Nanobody design against a Psychrobacter KTSC domain-containing protein

Target, a KTSC domain-containing protein from Psychrobacter: MFLVIQNDTINLNDISRISKEGSTIKVYFISQSSAAVYEYDTESDASEVEYKIFKNLEEKKLVV

Starting nanobody, numbered sequentially along the chain: QVQLQESGGGLVQAGGSLRLSCAASGRTSGIISMGWYRQAPGKERELVATIIRADLLIYADSVRGRFTIARDNAKNTVYLQMNSLNPEDTAVYYCNAEERDRYTGKEENYWGQGTQVTVSS

Predicted structure:
Amino acid sequence: MFLVIQNDTINLNDISRISKEGSTIKVYFISQSSAAVYEYDTESDASEVEYKIFKNLEEKKLVV
Amino acid sequence: QVQLQESGGGLVQAGGSLRLSCAASGRTSGIISMGWYRQAPGKERELVATIIRADLLIYADSVRGRFTIARDNAKNTVYLQMNSLNPEDTAVYYCNAEERDRYTGKEENYWGQGTQVTVSS
């Protein structure tokens, strides 16, 4: 499984953690120390994006 | 409350291309994502591609570099461009739409009837 987000291509297996602060999503990686930061127009938009990423992580990796 | 109409399936030779279309109708304002799943005989249904808000795309590894999902928000239509097809892509392809109520958190999934894609060697 891989995702394309704001022109980035990310392997779902490389994601160690995601977080949301307001309308900003931060994605952390196993393979590197720096996080990717994605800004959205509204908190609602960011929440929908966070939900879909997390749901696919859950189905693939049984995220706890 | 949401109806999905698929089209574009059929028989194609290996190395060929097809484009699937899925139009949503009814109460579409709550749809957060649309996508495609496929099921081959004797296998579980698997995600092929999904698109959220036109700016988050999720793909199966098996279709990387070959399939592209796109959404026309004005038509509430999602497309799956399938290139470099091989016999292992043979399956029934199902359109999916997910609706989520932001206040209650309730999720609803809508499915098309399925369209057969057959890739001959």
């Amino acid at each position: 499984m891989f995702l394309v987000i704001q022109n980035d291509t990310i392997n779902l297996n490389d994601i160690s953690r995601i977080s949301k602060e307001g309308s900003t999503i931060k994605v952390y990686f196993i393979s590197q120390s720096s996080a990717a930061v994605y800004e959205y127009d509204t908190e609602s938009d960011a929440s929908e994006v966070e939900y879909k990423i997390f749901k696919n992580l859950e189905e693939k990796k049984l995220v706890v | 409350q949401v109806q999905l109409q698929e089209s574009g399936g059929g028989l194609v030779q290996a190395g060929g291309s097809l484009r699937l279309s899925c139009a949503a109708s009814g109460r579409t304002s709550g749809i957060i994502s649309m996508g495609w799943y496929r099921q081959a005989p004797g296998k579980e249904r698997e995600l092929v591609a999904t698109i959220i808000r036109a700016d988050l795309l999720i793909y199966a590894d098996s279709v990387r570099g070959r399939f592209t999902i796109a959404r026309d928000n004005a038509k509430n239509t999602v497309y799956l461009q399938m290139n470099s097809l091989n016999p292992e892509d043979t399956a029934v392809y199902y359109c999916n739409a997910e609706e989520r109520d932001r206040y209650t958190g309730k999720e609803e999934n809508y499915w098309g009837q399925g369209t057969q894609v057959t890739v001959s060697s």

All structures and binding outcomes here came from prediction, and nothing was measured.

Round 1 changed the nanobody's aspartate 55 to tyrosine and tyrosine 59 to phenylalanine, and ranked worse than the starting design, which served as the reference. These CDR2 residues had made backbone hydrogen bonds to the target's Gln6 and Phe2, respectively, with Tyr59 also packing against Phe2. Such bonds can survive a side-chain swap, but the variant had no reliable pose to show whether they did.

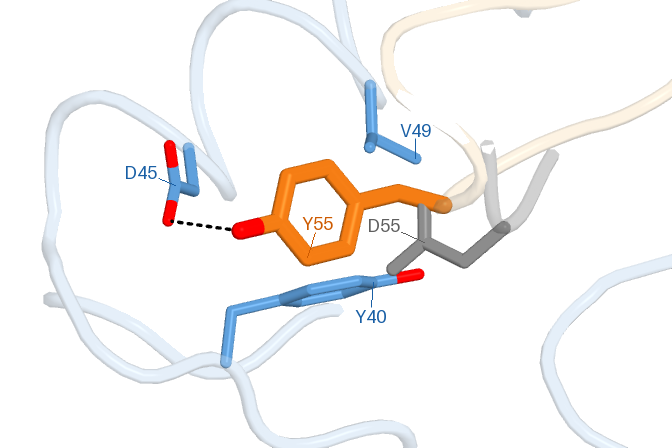
Aspartate 55 to tyrosine near target Tyr40, Asp45 and Val49, with the old side chain gray, the new one orange and target residues blue. Dashes in these pictures mark polar contacts in a single prediction; a bond that most other predictions lack is treated as absent in the text.

Round 2, isoleucine 52 to glutamate with isoleucine 58 to threonine, also ranked worse. In CDR2, Ile52 had rested against the target's Lys52 and Ile58 against its Asn56. Polar replacements might seem suited to those partners, but no convincing complex emerged, and the loss could not be assigned to either change.

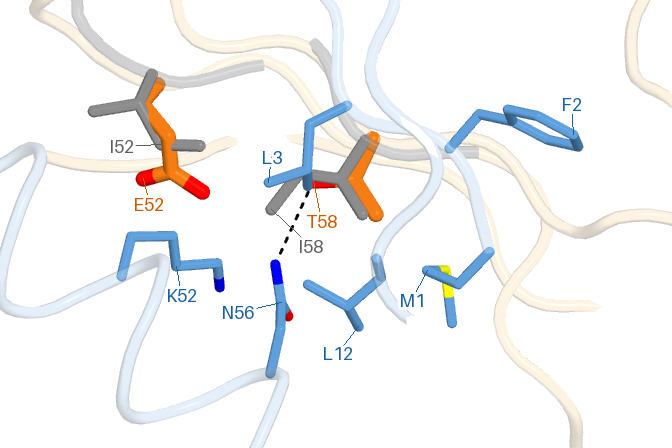
Isoleucine 52 to glutamate and isoleucine 58 to threonine, with target Leu3, Lys52 and Asn56.

Predicted binding was weaker in round 3, which took isoleucine 52 to tryptophan and leucine 57 to threonine. Leu57 in CDR2 had packed on the target's Val4 and hydrogen-bonded to it backbone to backbone. The new pose was uncertain, so crowding by tryptophan and poorer packing by threonine both remained possible causes.

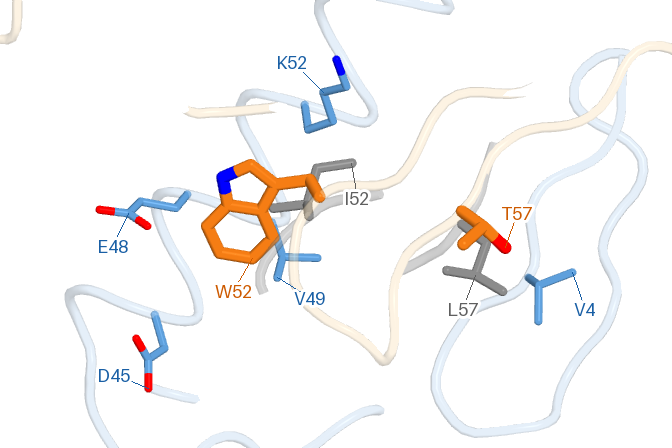
Isoleucine 52 to tryptophan and leucine 57 to threonine, with target Val4, Glu48 and Lys52.

Round 4 changed leucine 56 to isoleucine and leucine 57 to phenylalanine, and ranked about level with the reference, which was retained. Leu56 in CDR2 had sat among the target's Leu3, Ile5, Val49 and Ile53, where strand meets helix. Isoleucine reached only Ile5 and Val49, while Phe57 kept both interactions with target Val4. The nanobody's Ile58 picked up target Leu3, and its Glu98 packed on target Lys55, perhaps offsetting the loss.

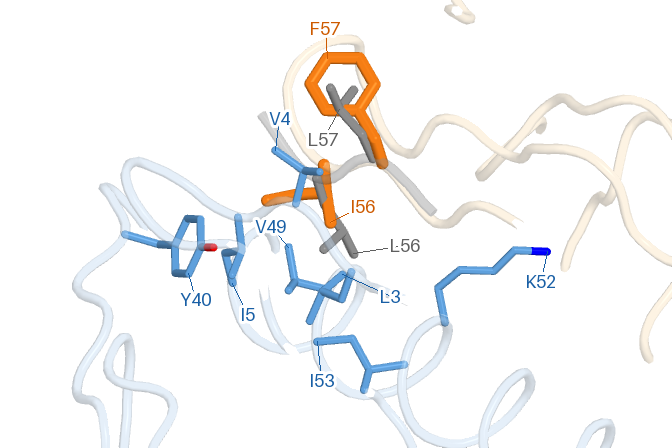
Leucine 56 to isoleucine and leucine 57 to phenylalanine, with target Leu3, Val4, Ile5, Val49 and Ile53.

In round 5, isoleucine 52 to lysine and arginine 53 to proline made predicted binding far weaker. Arg53 in CDR2 had packed against the target's Asp45 and Glu48, forming a salt bridge to Asp45. No dependable pose was found. Proline could not supply that bridge, and the new lysine may have been repelled by the target's own Lys52.

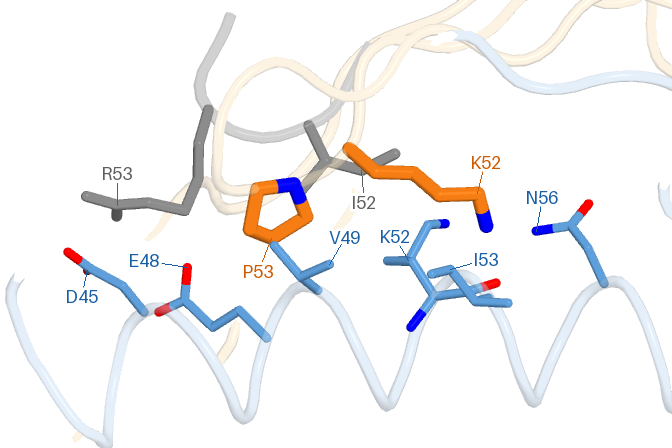
Isoleucine 52 to lysine and arginine 53 to proline, overlaid on the reference pose, with target Asp45, Glu48 and Lys52.

Round 6 paired arginine 53 to threonine with leucine 56 to histidine and ranked worse. The variant could not be placed with confidence. It gave up the charge that had paired with target Asp45 and put a polar ring where leucine had met a hydrophobic patch, either of which may have been costly.

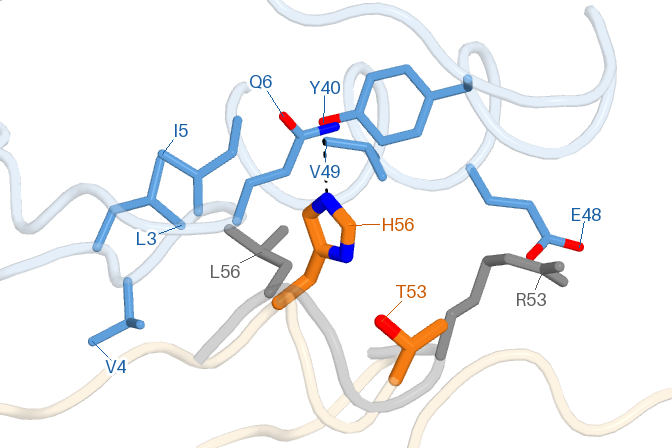
Arginine 53 to threonine and leucine 56 to histidine, with target Leu3, Ile5, Glu48 and Val49.

Aspartate 55 to threonine and arginine 102 to lysine, in round 7, weakened predicted binding. Arg102 in CDR3 had only grazed the target's Ser44, and lysine preserved its charge. That cast suspicion on the loss of Asp55, which may have helped shape CDR2, although the pose was too uncertain to confirm this.

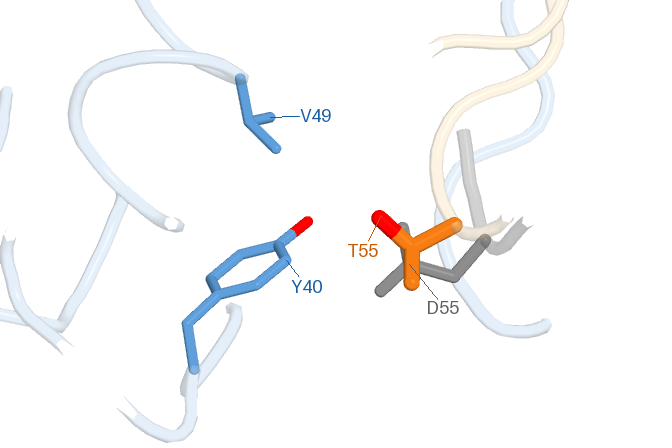
Aspartate 55 to threonine, with target Tyr40 and Val49.

Round 8 changed isoleucine 52 to proline, left the ranking essentially unchanged and was not kept. Proline still packed on target Lys52 and added a hydrogen bond to it through the backbone. The nanobody's Arg53 and Ile58 gained target Val49 and Leu3, respectively, but its Ile32 lost target Tyr51, its Ser33 lost a hydrogen bond to target Lys52, and its Leu56 lost target Val49. Gains and losses apparently balanced.

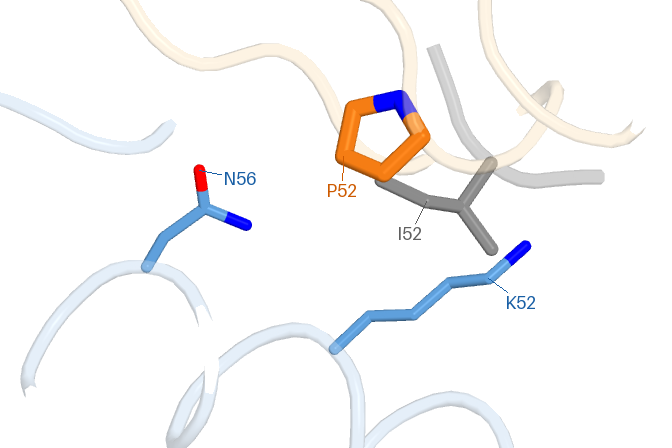
Isoleucine 52 to proline, with target Lys52 and Asn56.

Isoleucine 58 to arginine ranked worse in round 9. The isoleucine's packing on target Asn56 gave way to a complex with no trustworthy pose. A long, positive side chain probably fitted poorly so near the target's Leu3 and Lys52.

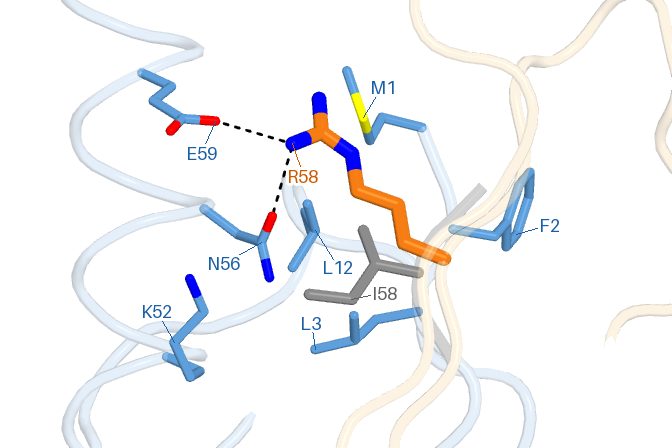
Isoleucine 58 to arginine, with target Met1, Leu3, Lys52 and Asn56.

With leucine 57 to methionine, round 10 ranked better and became the reference. Methionine kept the backbone hydrogen bond and packing with target Val4. The new contacts lay elsewhere in CDR2, where Thr50 met target Lys52 and Ile58 met target Leu3. The flexible, unbranched side chain may have let the segment settle more snugly against the target's strand.

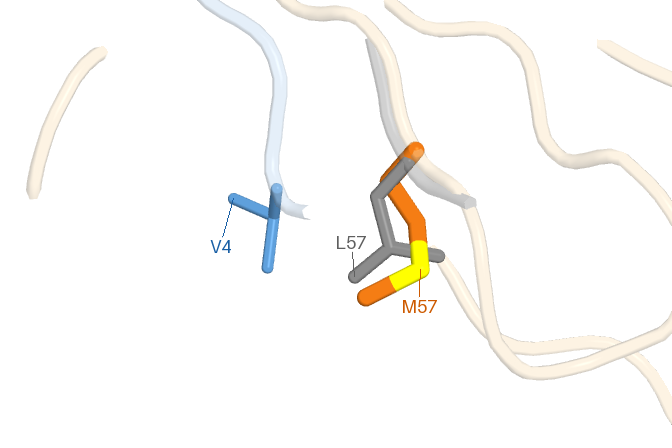
Leucine 57 to methionine, with target Val4.

Round 11 changed serine 33 to tyrosine and leucine 56 to tyrosine, and ranked far below the new reference. Ser33 in CDR1 had touched and hydrogen-bonded to target Lys52, while Leu56 had occupied the hydrophobic patch. No credible pose remained, and the large rings may have overfilled one site or both.

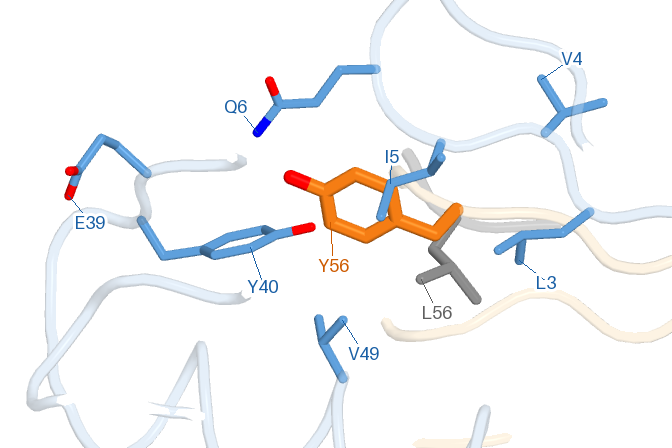
Leucine 56 to tyrosine, overlaid on the reference pose, with target Leu3, Ile5, Tyr40 and Val49.

Round 12, isoleucine 58 to valine, made little difference to predicted binding and was set aside. Ile58 by then packed on the target's Met1, Leu3 and Asn56, and the shorter valine lost only Leu3. The nanobody's Thr50 gained a hydrogen bond to target Lys52 and its Leu56 packed on that lysine, while its Ile32 and Arg53 lost target Glu48 and Tyr40, respectively. A slightly smaller branched hydrophobe seemed sufficient.

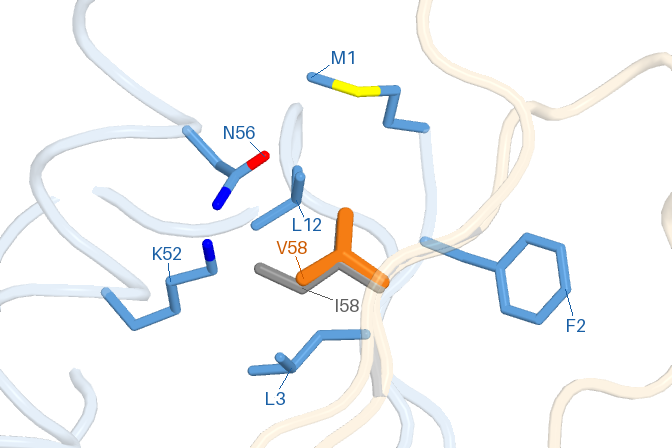
Isoleucine 58 to valine, with target Met1, Leu3 and Asn56.

Round 13 combined aspartate 55 to threonine with glutamate 98 to arginine, and predicted binding was much weaker. Glu98 in CDR3 had formed salt bridges with the target's Lys52 and Lys55 and a hydrogen bond with its Tyr51. Reversing that charge plausibly turned attraction into repulsion, but the pose was unresolved, and Thr55 had already appeared in a poorer design in round 7.

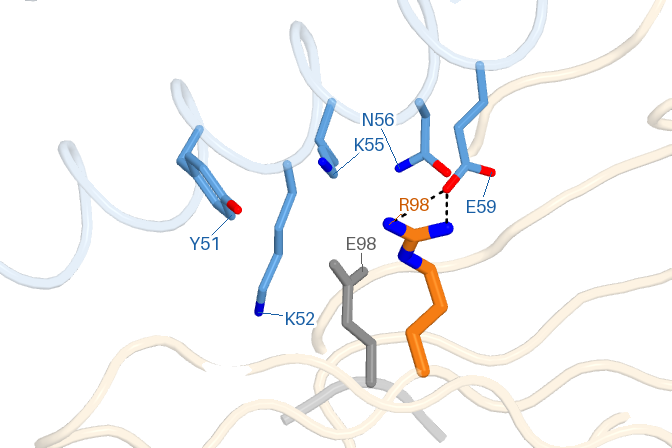
Glutamate 98 to arginine, with target Tyr51, Lys52 and Lys55.

Changing isoleucine 58 to glycine in round 14 ranked far worse. Glycine left no side chain to pack on target Met1, Leu3 and Asn56, and the complex could no longer be modelled reliably. Taken with the valine and arginine results, this suggested a need for moderate hydrophobic bulk, though glycine may also have loosened the backbone.

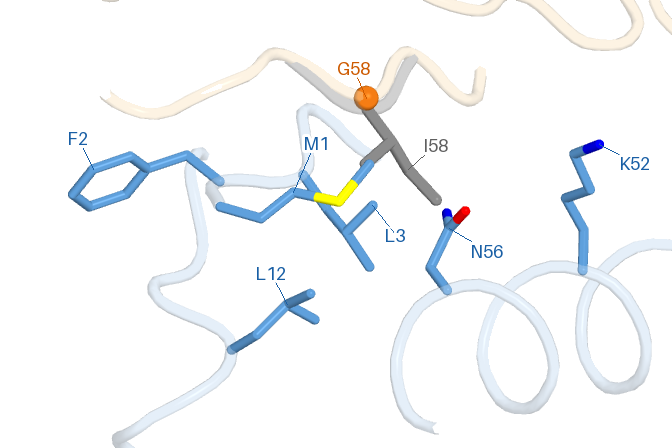
Isoleucine 58 to glycine, with target Met1, Leu3 and Asn56.

Isoleucine 32 to valine, in round 15, ranked about the same, and the reference stood. Ile32 in CDR1 had packed on target Glu48 and Tyr51, whereas valine merely brushed Glu48. The nanobody's Thr50 and Arg53 also lost packing on target Lys52 and Asp45, respectively. In possible compensation, its Arg100 formed a salt bridge with target Glu48 and its Asp55 packed on target Gln6.

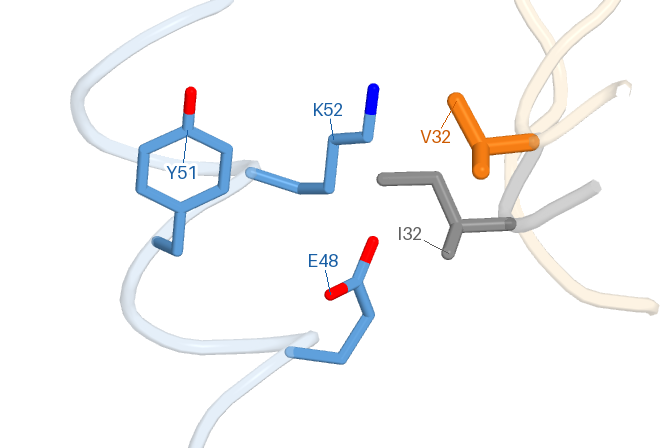
Isoleucine 32 to valine, with target Glu48, Tyr51 and Lys52.

Round 16 changed serine 33 to arginine, and predicted binding weakened. Arginine traded serine's hydrogen bond and packing with target Lys52 for a salt bridge to target Glu59. The nanobody's Ile32 came away from target Glu48 and Tyr51, and its Thr50 from target Lys52, although its Arg53 and Asp55 gained target Val49 and Gln6, respectively. The new bridge seemingly could not repay the disrupted fit along the helix.

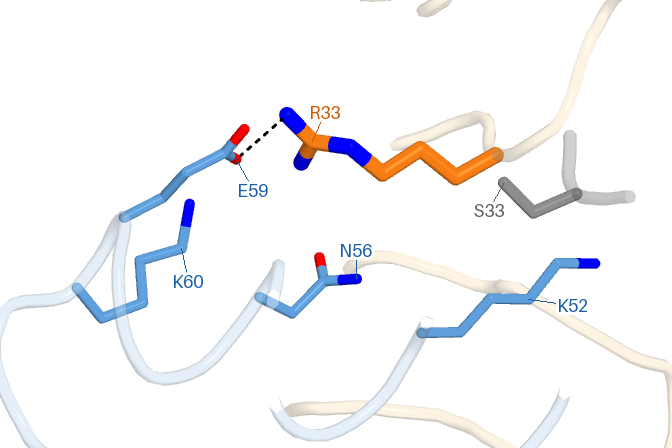
Serine 33 to arginine, with target Lys52, Asn56 and Glu59.

Round 17 took isoleucine 52 to threonine and arginine 53 to tryptophan, ranked better, and replaced the reference. Ile52 had been only lightly touching target Glu48 and Lys52, while threonine packed on Lys52. Tryptophan made no lasting target contact, giving up arginine's packing on target Tyr40 and Asp45 and its salt bridge to Asp45. The nanobody's Ala54 took over that packing, and its Leu56 reached target Lys52. CDR2 may have sat closer overall, but neither change was tested alone.

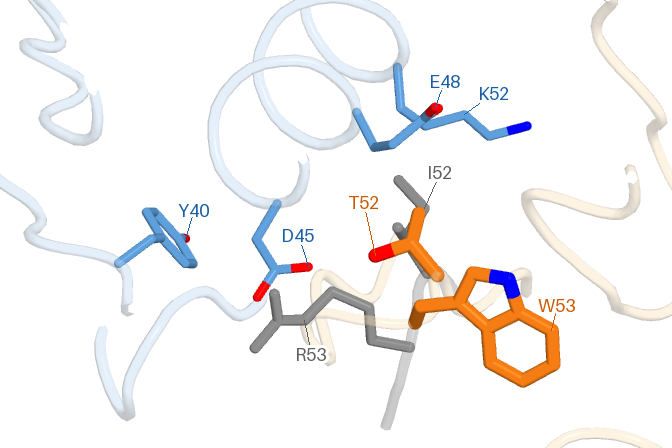
Isoleucine 52 to threonine and arginine 53 to tryptophan, with target Tyr40, Asp45, Glu48 and Lys52.

Predicted binding was stronger after round 18, which changed tryptophan 53 back to arginine and glutamate 107 to threonine, and this design became the reference. Arginine restored target contact at position 53, now as a salt bridge to Glu48. In CDR3, Thr107 kept glutamate's packing on target Tyr51 but lost the hydrogen bond to it and the salt bridge to target Lys55. The nanobody's Glu98 added packing on Tyr51, while its Ala54 lost target Asp45. The contacts did not reveal which change drove the gain.

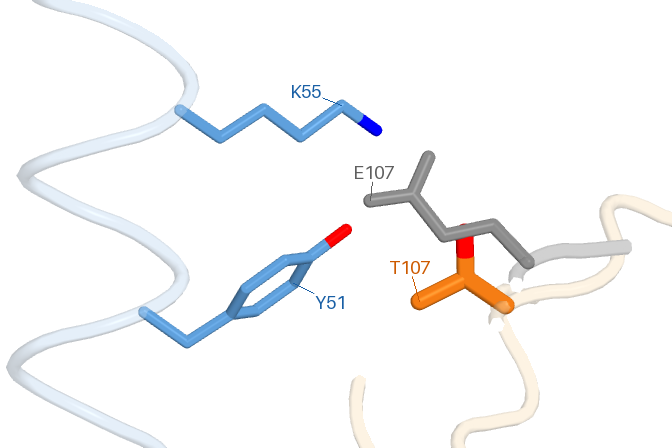
Glutamate 107 to threonine, with target Tyr51 and Lys55.

Round 19 changed threonine 50 to serine, ranked about even, and was not adopted. Without threonine's methyl group, this CDR2 residue scarcely reached target Lys52, and the nanobody's Ile58 lost target Met1. Those contacts apparently contributed little.

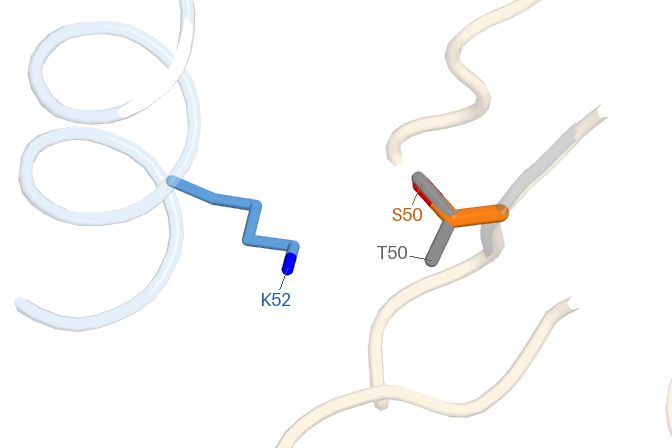
Threonine 50 to serine, with target Lys52.

The round 18 design was the best overall, ranking far better than the start, with a confidently predicted interface. Its net changes were isoleucine 52 to threonine, leucine 57 to methionine and glutamate 107 to threonine.

Final nanobody: QVQLQESGGGLVQAGGSLRLSCAASGRTSGIISMGWYRQAPGKERELVATITRADLMIYADSVRGRFTIARDNAKNTVYLQMNSLNPEDTAVYYCNAEERDRYTGKTENYWGQGTQVTVSS

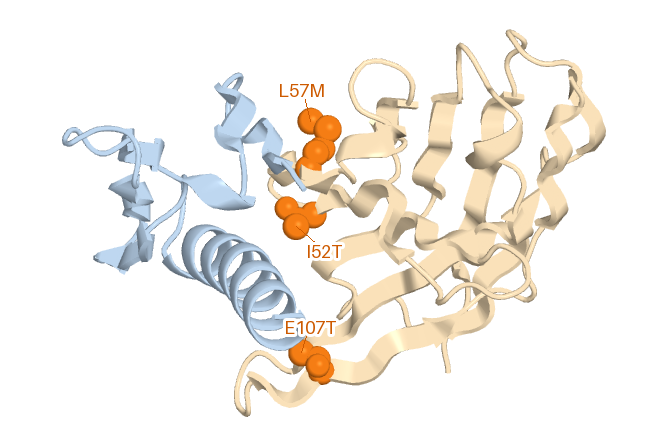
The final complex, with the target pale blue, the nanobody pale orange and side chains that differ from the start as orange spheres.

The predictions favored a binder that gripped both the target's first strand and its helix. Along the strand, the nanobody's Met57 and Tyr59 paired backbones with target Val4 and Phe2, supported by framework Asp61 on target Met1 and framework Arg64 on Phe2. Methionine at 57 was the only change that improved the ranking alone. Between strand and helix, the models preferred medium-sized aliphatic side chains on the nanobody: leucine at 56, with isoleucine tolerated in a paired change, and isoleucine or valine at 58.

On the helix, the predictions favored compact residues around target Lys52, namely the nanobody's Ser33, Thr50 and Thr52. Its Glu98 matched target Lys52 and Lys55, while its Ile32, Arg100 and Thr107 covered target Tyr51. Arginine at 53 suited the acidic end of the helix, though that salt bridge proved dispensable, as did the one from position 107.

The clearest things to avoid in the nanobody, by these predictions, were arginine at 33 and arginine or glycine at 58. Evidence from paired changes alone also argued against large or charged residues at 52, aromatic rings at 56, replacing Asp55, and a positive charge at 98.